User: The target is a C-glycoside deglycosidase beta subunit domain-containing protein from the Asgard group.

Target sequence: MKIPASILKRLYVKNSLTNLDDGFSFKIKNSLSNGTATSMSPVTVDGTEYALDKIVIRSQDGEVNANDVSESNAFIIKVGVEVEIHVKADPLPDGAHTIGIGLQTKEIGGIAFEVDDEI

Starting minibinder: NDKETMKKIRELLARIKKLLEKYPQARAKYQGFYDFASREAGKGPLEDMLAFLRSLLSSVKAAVIIEINQ

Folding the sequences together gives this model.
């Protein structure tokens, strides 16, 4: 099954992009279906790739480094769960940004989409 | 036109619902996507929802064929 990128964009929490002391973060809410992520692609911002060892995935159920997500250490994302993606990097400049997000899932294979937000 | 697109969306939802009610293995895999589409029908761009539902129906039909042949 292929899910249109415009449907996947609905999972992004608008206005959640913010700078932190050690990088930046944004949020995804799984309003679609129960998911099992077996890998994550590097996050992109304005075409710049951020390595998985700099990315932490947080939910109310815990946290995992994106680099540790695998078939044997899958990240479970139940419907209704909000996930924070924290990227350890230099802060983003003020203004508009395009964020690229990608996952491999057991349920529907690879998904990828881009969203716009601003700081 | 939004009225015609919404009619197609409702028709696809009904077709998918009937298949999922009859075929428990397909239901286990796809019920969540149906529930999402049912909640979100009429919200946001209708052509995107229509494309999503066409893809979902195709996937459900394929799963039903596998289930019948088991």
């Amino acid at each position: 099954m292929k899910i249109p990128a415009s449907i996947l964009k609905r999972l992004y929490v608008k206005n959640s992009l913010t700078n932190l002391d050690d990088g930046f973060s944004f949020k995804i809410k799984n309003s679609l279906s129960n998911g099992t992520a077996t890998s994550m692609s590097p996050v992109t911002v304005d075409g710049t790739e951020y390595a998985l060892d700099k990315i932490v995935i947080r939910s109310q159920d815990g946290e995992v480094n994106a680099n540790d997500v695998s078939e044997s250490n899958a990240f479970i994302i139940k419907v209704g769960v909000e996930v924070e993606i924290h990227v350890k990097a230099d802060p983003l400049p003020d203004g508009a940004h395009t964020i690229g997000i990608g996952l491999q899932t057991k349920e529907i294979g690879g998904i990828a989409f881009e969203v716009d937000d601003e700081i | 036109n939004d009225k015609e697109t919404m009619k197609k969306i409702r028709e696809l939802l009904a077709r998918i619902k009937k298949l999922l009610e009859k075929y428990p293995q397909a239901r286990a895999k796809y019920q969540g996507f149906y529930d999402f589409a049912s909640r979100e029908a009429g919200k946001g761009p209708l052509e995107d929802m229509l494309a999503f539902l066409r893809s979902l129906l195709s996937s459900v039909k394929a799963a039903v064929i596998i289930e019948i042949n088991q």

Model: Every structure and outcome here is a computed prediction, with no experimental confirmation.

User: The first step makes binder edits F36→L in helix 2 and L56→Y in helix 3. F36 rests against target I7, S31 and L32, and L56 against target M1. How does binding respond?

Model: Predicted binding falls sharply. L36 meets target I7, R10 and L32, and Y56 stays on M1, but hydrogen bonds to target K2, S6 and S31 disappear. The binder seems to shift, and either edit could be responsible.

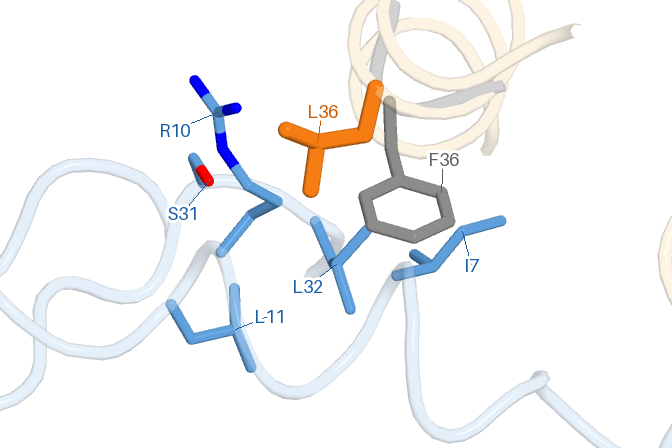
F36→L near target I7, R10 and L32, with the old binder overlaid on the new pose: old side chain gray, new orange, target residues blue. Dashes in these pictures mark polar contacts in a single prediction; the text counts only contacts that most of the models share.

User: In helix 3, binder M49 grazes target I7 and R10, and S55 hydrogen-bonds to target K2's backbone. With only M49→F and S55→Y, would binding stay the same?

Model: No, it is predicted to decrease. F49 remains peripheral, while Y55 leans on K2 without the hydrogen bond, a loss that may contribute.

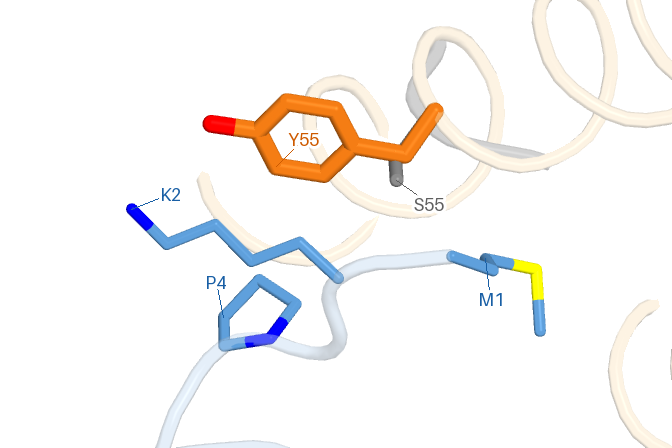
S55→Y beside target M1, K2 and P4.

User: Binder F33, in helix 2, contacts target M1, I3, L32 and S33. Does F33→Q tend to improve or spoil binding?

Model: It is predicted to spoil it badly. No reliable pose emerges, though polar glutamine plausibly suits this largely nonpolar patch poorly.

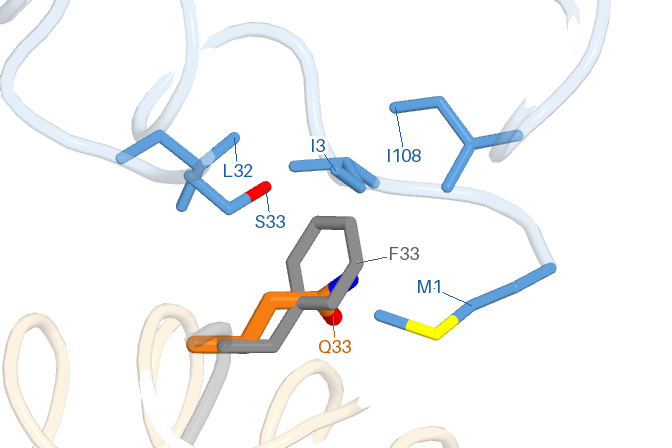
F33→Q with target M1, I3, L32 and S33.

User: Binder loop residue P45 only brushes target R10. Could P45→Y weaken the interaction?

Model: Unlikely; predicted binding stays similar. Y45 lies against target S6, and small contact gains and losses elsewhere may cancel. The edit is not kept.

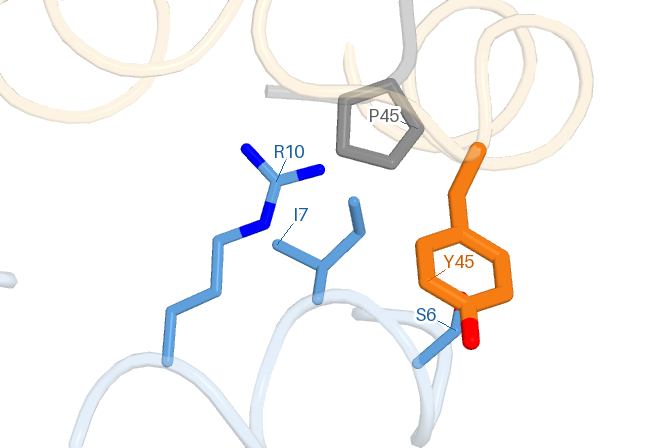
P45→Y near target S6, I7 and R10.

User: Summarise the effect of M49→S, at the binder position skimming target I7 and R10.

Model: Modelled binding is essentially unaltered. S49 just reaches I7, suggesting that methionine adds little here. The starting design remains the current lead.

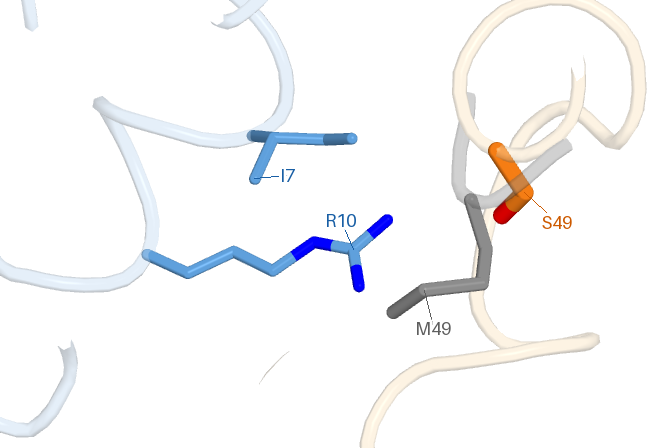
M49→S beside target I7 and R10.

User: If F33→A alone removed the binder's ring from target M1, I3, L32 and S33, would binding stay the same?

Model: No, it is predicted to increase, making this the current lead. A33 touches target L32 and forms a backbone-to-backbone hydrogen bond with it, while binder F36 gains target L11. A methyl group probably lets the backbones approach while preserving nonpolar contact.

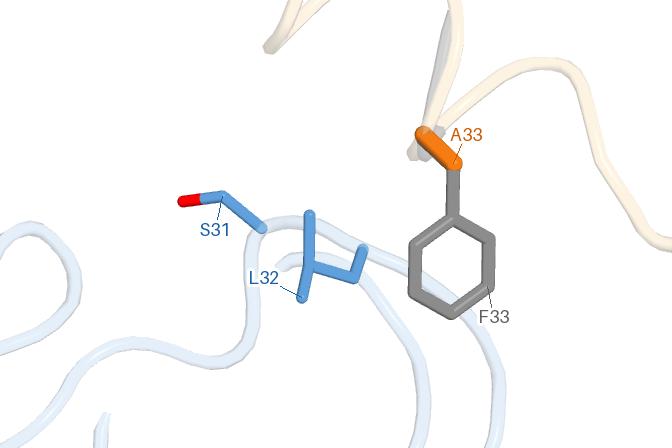
F33→A near target S31 and L32, with the old binder overlaid on the new pose.

User: Binder F36 now contacts target I7, R10, L11, S31 and L32. D48, in helix 3, touches target P4 and hydrogen-bonds to S6. Does F36→Y with D48→S help or harm?

Model: It greatly harms predicted binding, leaving no dependable pose. Tyrosine may bury a hydroxyl among nonpolar groups, or serine may fall short of S6; this step cannot separate the two.

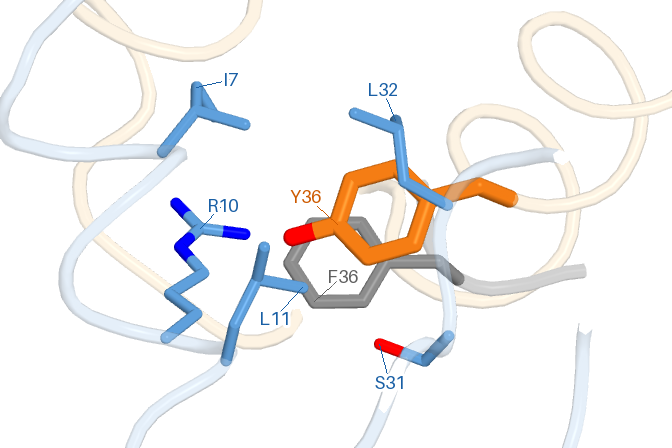
F36→Y among target I7, R10, L11 and L32.

User: Binder A33 sits against target L32, and E40, in helix 2, forms a salt bridge with target R10. Could A33→R with E40→D weaken the interaction?

Model: Yes, severely, according to the prediction, which cannot place the binder with confidence. Arginine may crowd the backbone contact, and the shorter aspartate may reach R10 poorly.

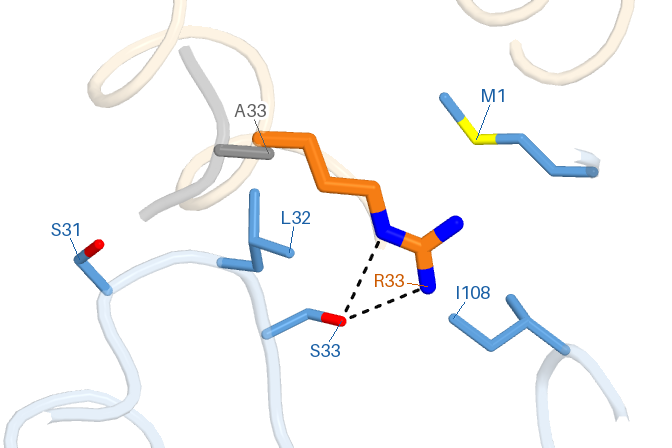
A33→R with target M1, S31, L32 and S33.

User: The next step pairs G32→S in helix 2 with S59→D in helix 3. Binder G32 grazes target S31, L32 and V79, and S59 hydrogen-bonds to target M1's backbone. What is the consequence?

Model: Enhanced predicted binding, so both edits join the current lead. S32 stays marginal, while D59 keeps the hydrogen bond and adds packing against M1. Its negative charge may suit the amino terminus of the modelled target chain, but neither edit is tested alone.

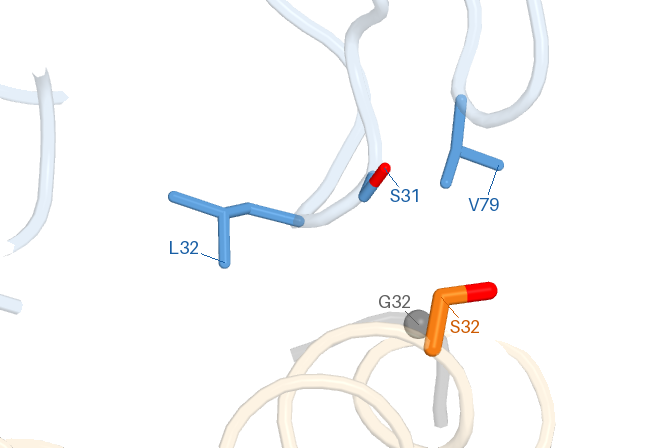
G32→S near target S31, L32 and V79.

User: Binder A33 has both packing and a backbone hydrogen bond with target L32. With A33→G as the only difference, would binding hold steady?

Model: No, it is expected to drop steeply. G33 keeps the hydrogen bond but loses the packing. The methyl apparently matters, and flexible glycine may also destabilise helix 2.

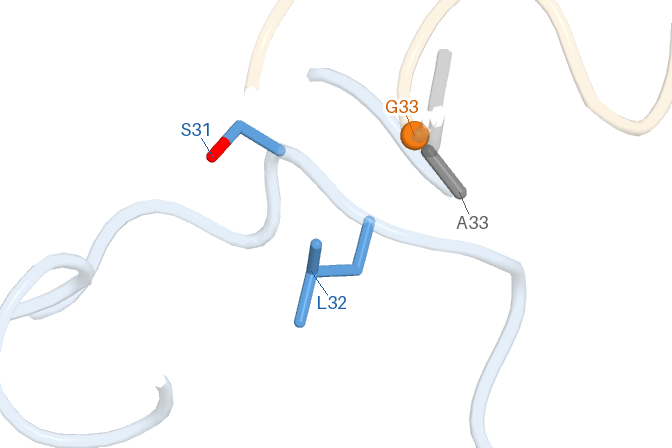
A33→G beside target S31 and L32.

User: Binder G44 in the loop and A51 in helix 3 have no consistent target contact. Do G44→V and A51→E tend to improve or spoil binding?

Model: They improve predicted binding, and both enter the current lead. V44 nestles against target I7 and R10, E51 meets target P4, and binder F52 gains target I7. The wider contact surface probably helps, though each edit's share is unknown.

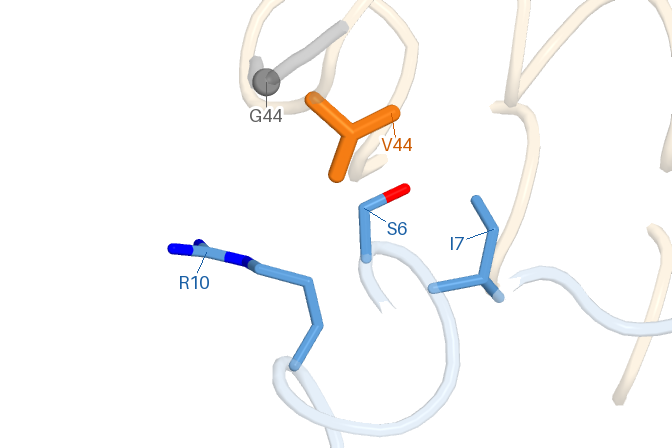
G44→V near target S6, I7 and R10.

User: Binder D48 touches target P4 and hydrogen-bonds to S6, while M49 now rests on target I7. Could D48→V with M49→W weaken the interaction?

Model: Yes, it is predicted to weaken greatly. V48 contacts P4 and I7 without bonding to S6, and W49 stays on I7, which binder V44 loses. The missing hydrogen bond and crowding around I7 are both plausible causes.

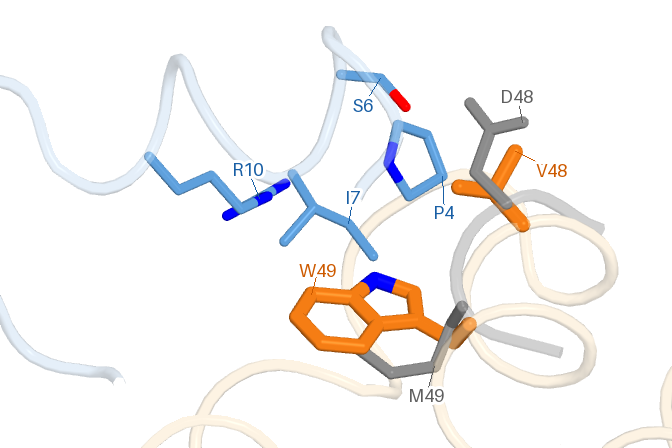
D48→V and M49→W with target P4, S6, I7 and R10.

User: Binder F36 lies against target I7, R10, L11 and L32, and D48 against target P4 and S6. Summarise the effect of F36→D with D48→G.

Model: Greatly reduced predicted binding, with no trustworthy pose. Aspartate likely puts a charge into a greasy site, while glycine has no side chain to offer S6.

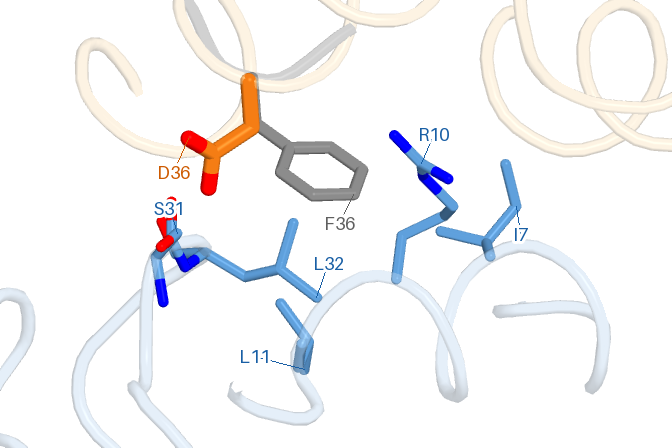
F36→D near target I7, R10, L11 and L32, with the variant overlaid on the earlier design's pose.

User: Binder D48 hydrogen-bonds to target S6, and S55 to target K2's backbone. With just D48→I and S55→Y, would binding be unchanged?

Model: No, computed binding decreases sharply, and the binder's placement is uncertain. Replacing two small hydrogen-bonding residues with bulkier ones may undo both bonds.

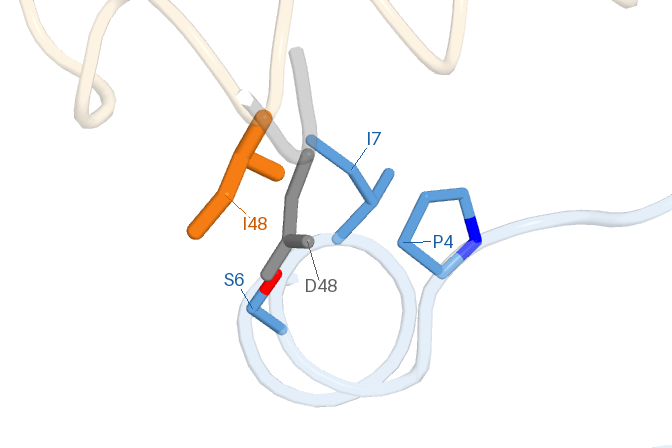
D48→I beside target P4, S6 and I7.

User: Binder E40 pairs with the charge of target R10, and P45 now touches target S6. Is E40→W with P45→S likely to help or hurt?

Model: It hurts predicted binding badly. W40 still contacts R10 but cannot form a salt bridge, and S45 scarcely reaches S6. Losing the charge pair is a likely cause, although a looser loop could contribute.

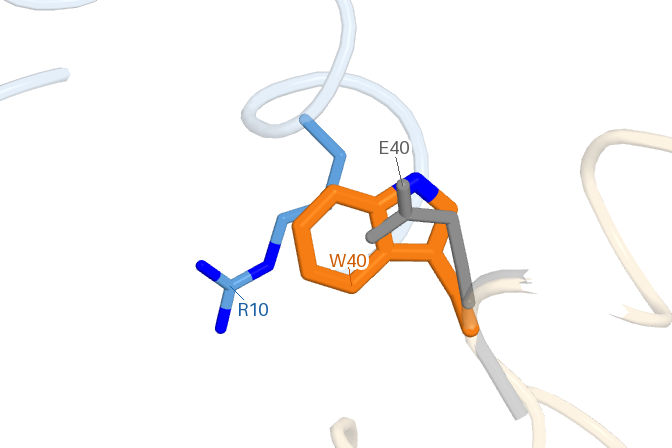
E40→W beside target R10.

User: Binder A33 adjoins target L32, and D48 meets target P4 and S6. Could A33→M with D48→N weaken the interaction?

Model: Yes, it is expected to. Both positions keep their hydrogen bonds, and M33 adds target M1 and S33, but binder Y30 loses target M1 and binder S55 loses target K2. Methionine's bulk may disturb those contacts, or the charge at 48 may matter.

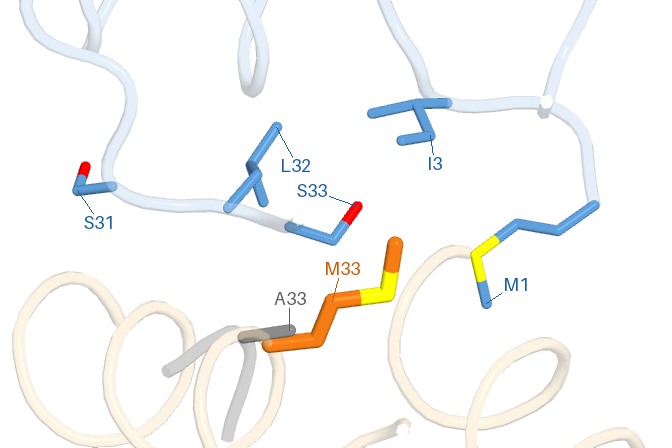
A33→M with target M1, I3, L32 and S33.

User: Which design is best overall, and what does this target want?

Model: The best carries G32→S, F33→A, G44→V, A51→E and S59→D. Its interface is confidently modelled, and its predicted binding is far better than the starting design's.

Final sequence: NDKETMKKIRELLARIKKLLEKYPQARAKYQSAYDFASREAGKVPLEDMLEFLRSLLSDVKAAVIIEINQ

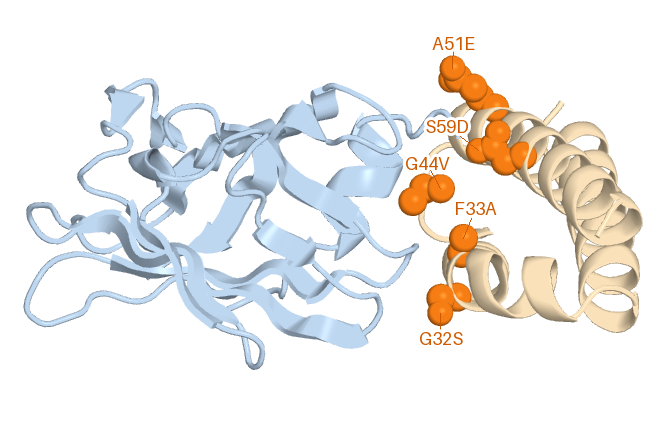
The final complex, with the target pale blue, the binder pale orange and side chains that differ from the start as orange spheres.

The predictions favor a nonpolar centre, with binder F36 against target I7, R10, L11 and L32, and binder F52 against target M1, I3 and I7. The clearest preference is alanine at binder position 33, which outperforms phenylalanine, glutamine and glycine.

Around that centre, they favor polar partners: binder E40 for target R10, D48 for target S6, and S55 for target K2's backbone. Binder S32 with D59, and V44 with E51, help as pairs. Positions 45 and 49 each tolerate a single edit in the starting design.

They disfavor glycine, bulk or polarity at 33, and replacing binder F36, E40, D48 or S55. Those four change only in paired edits, so their individual importance remains an inference.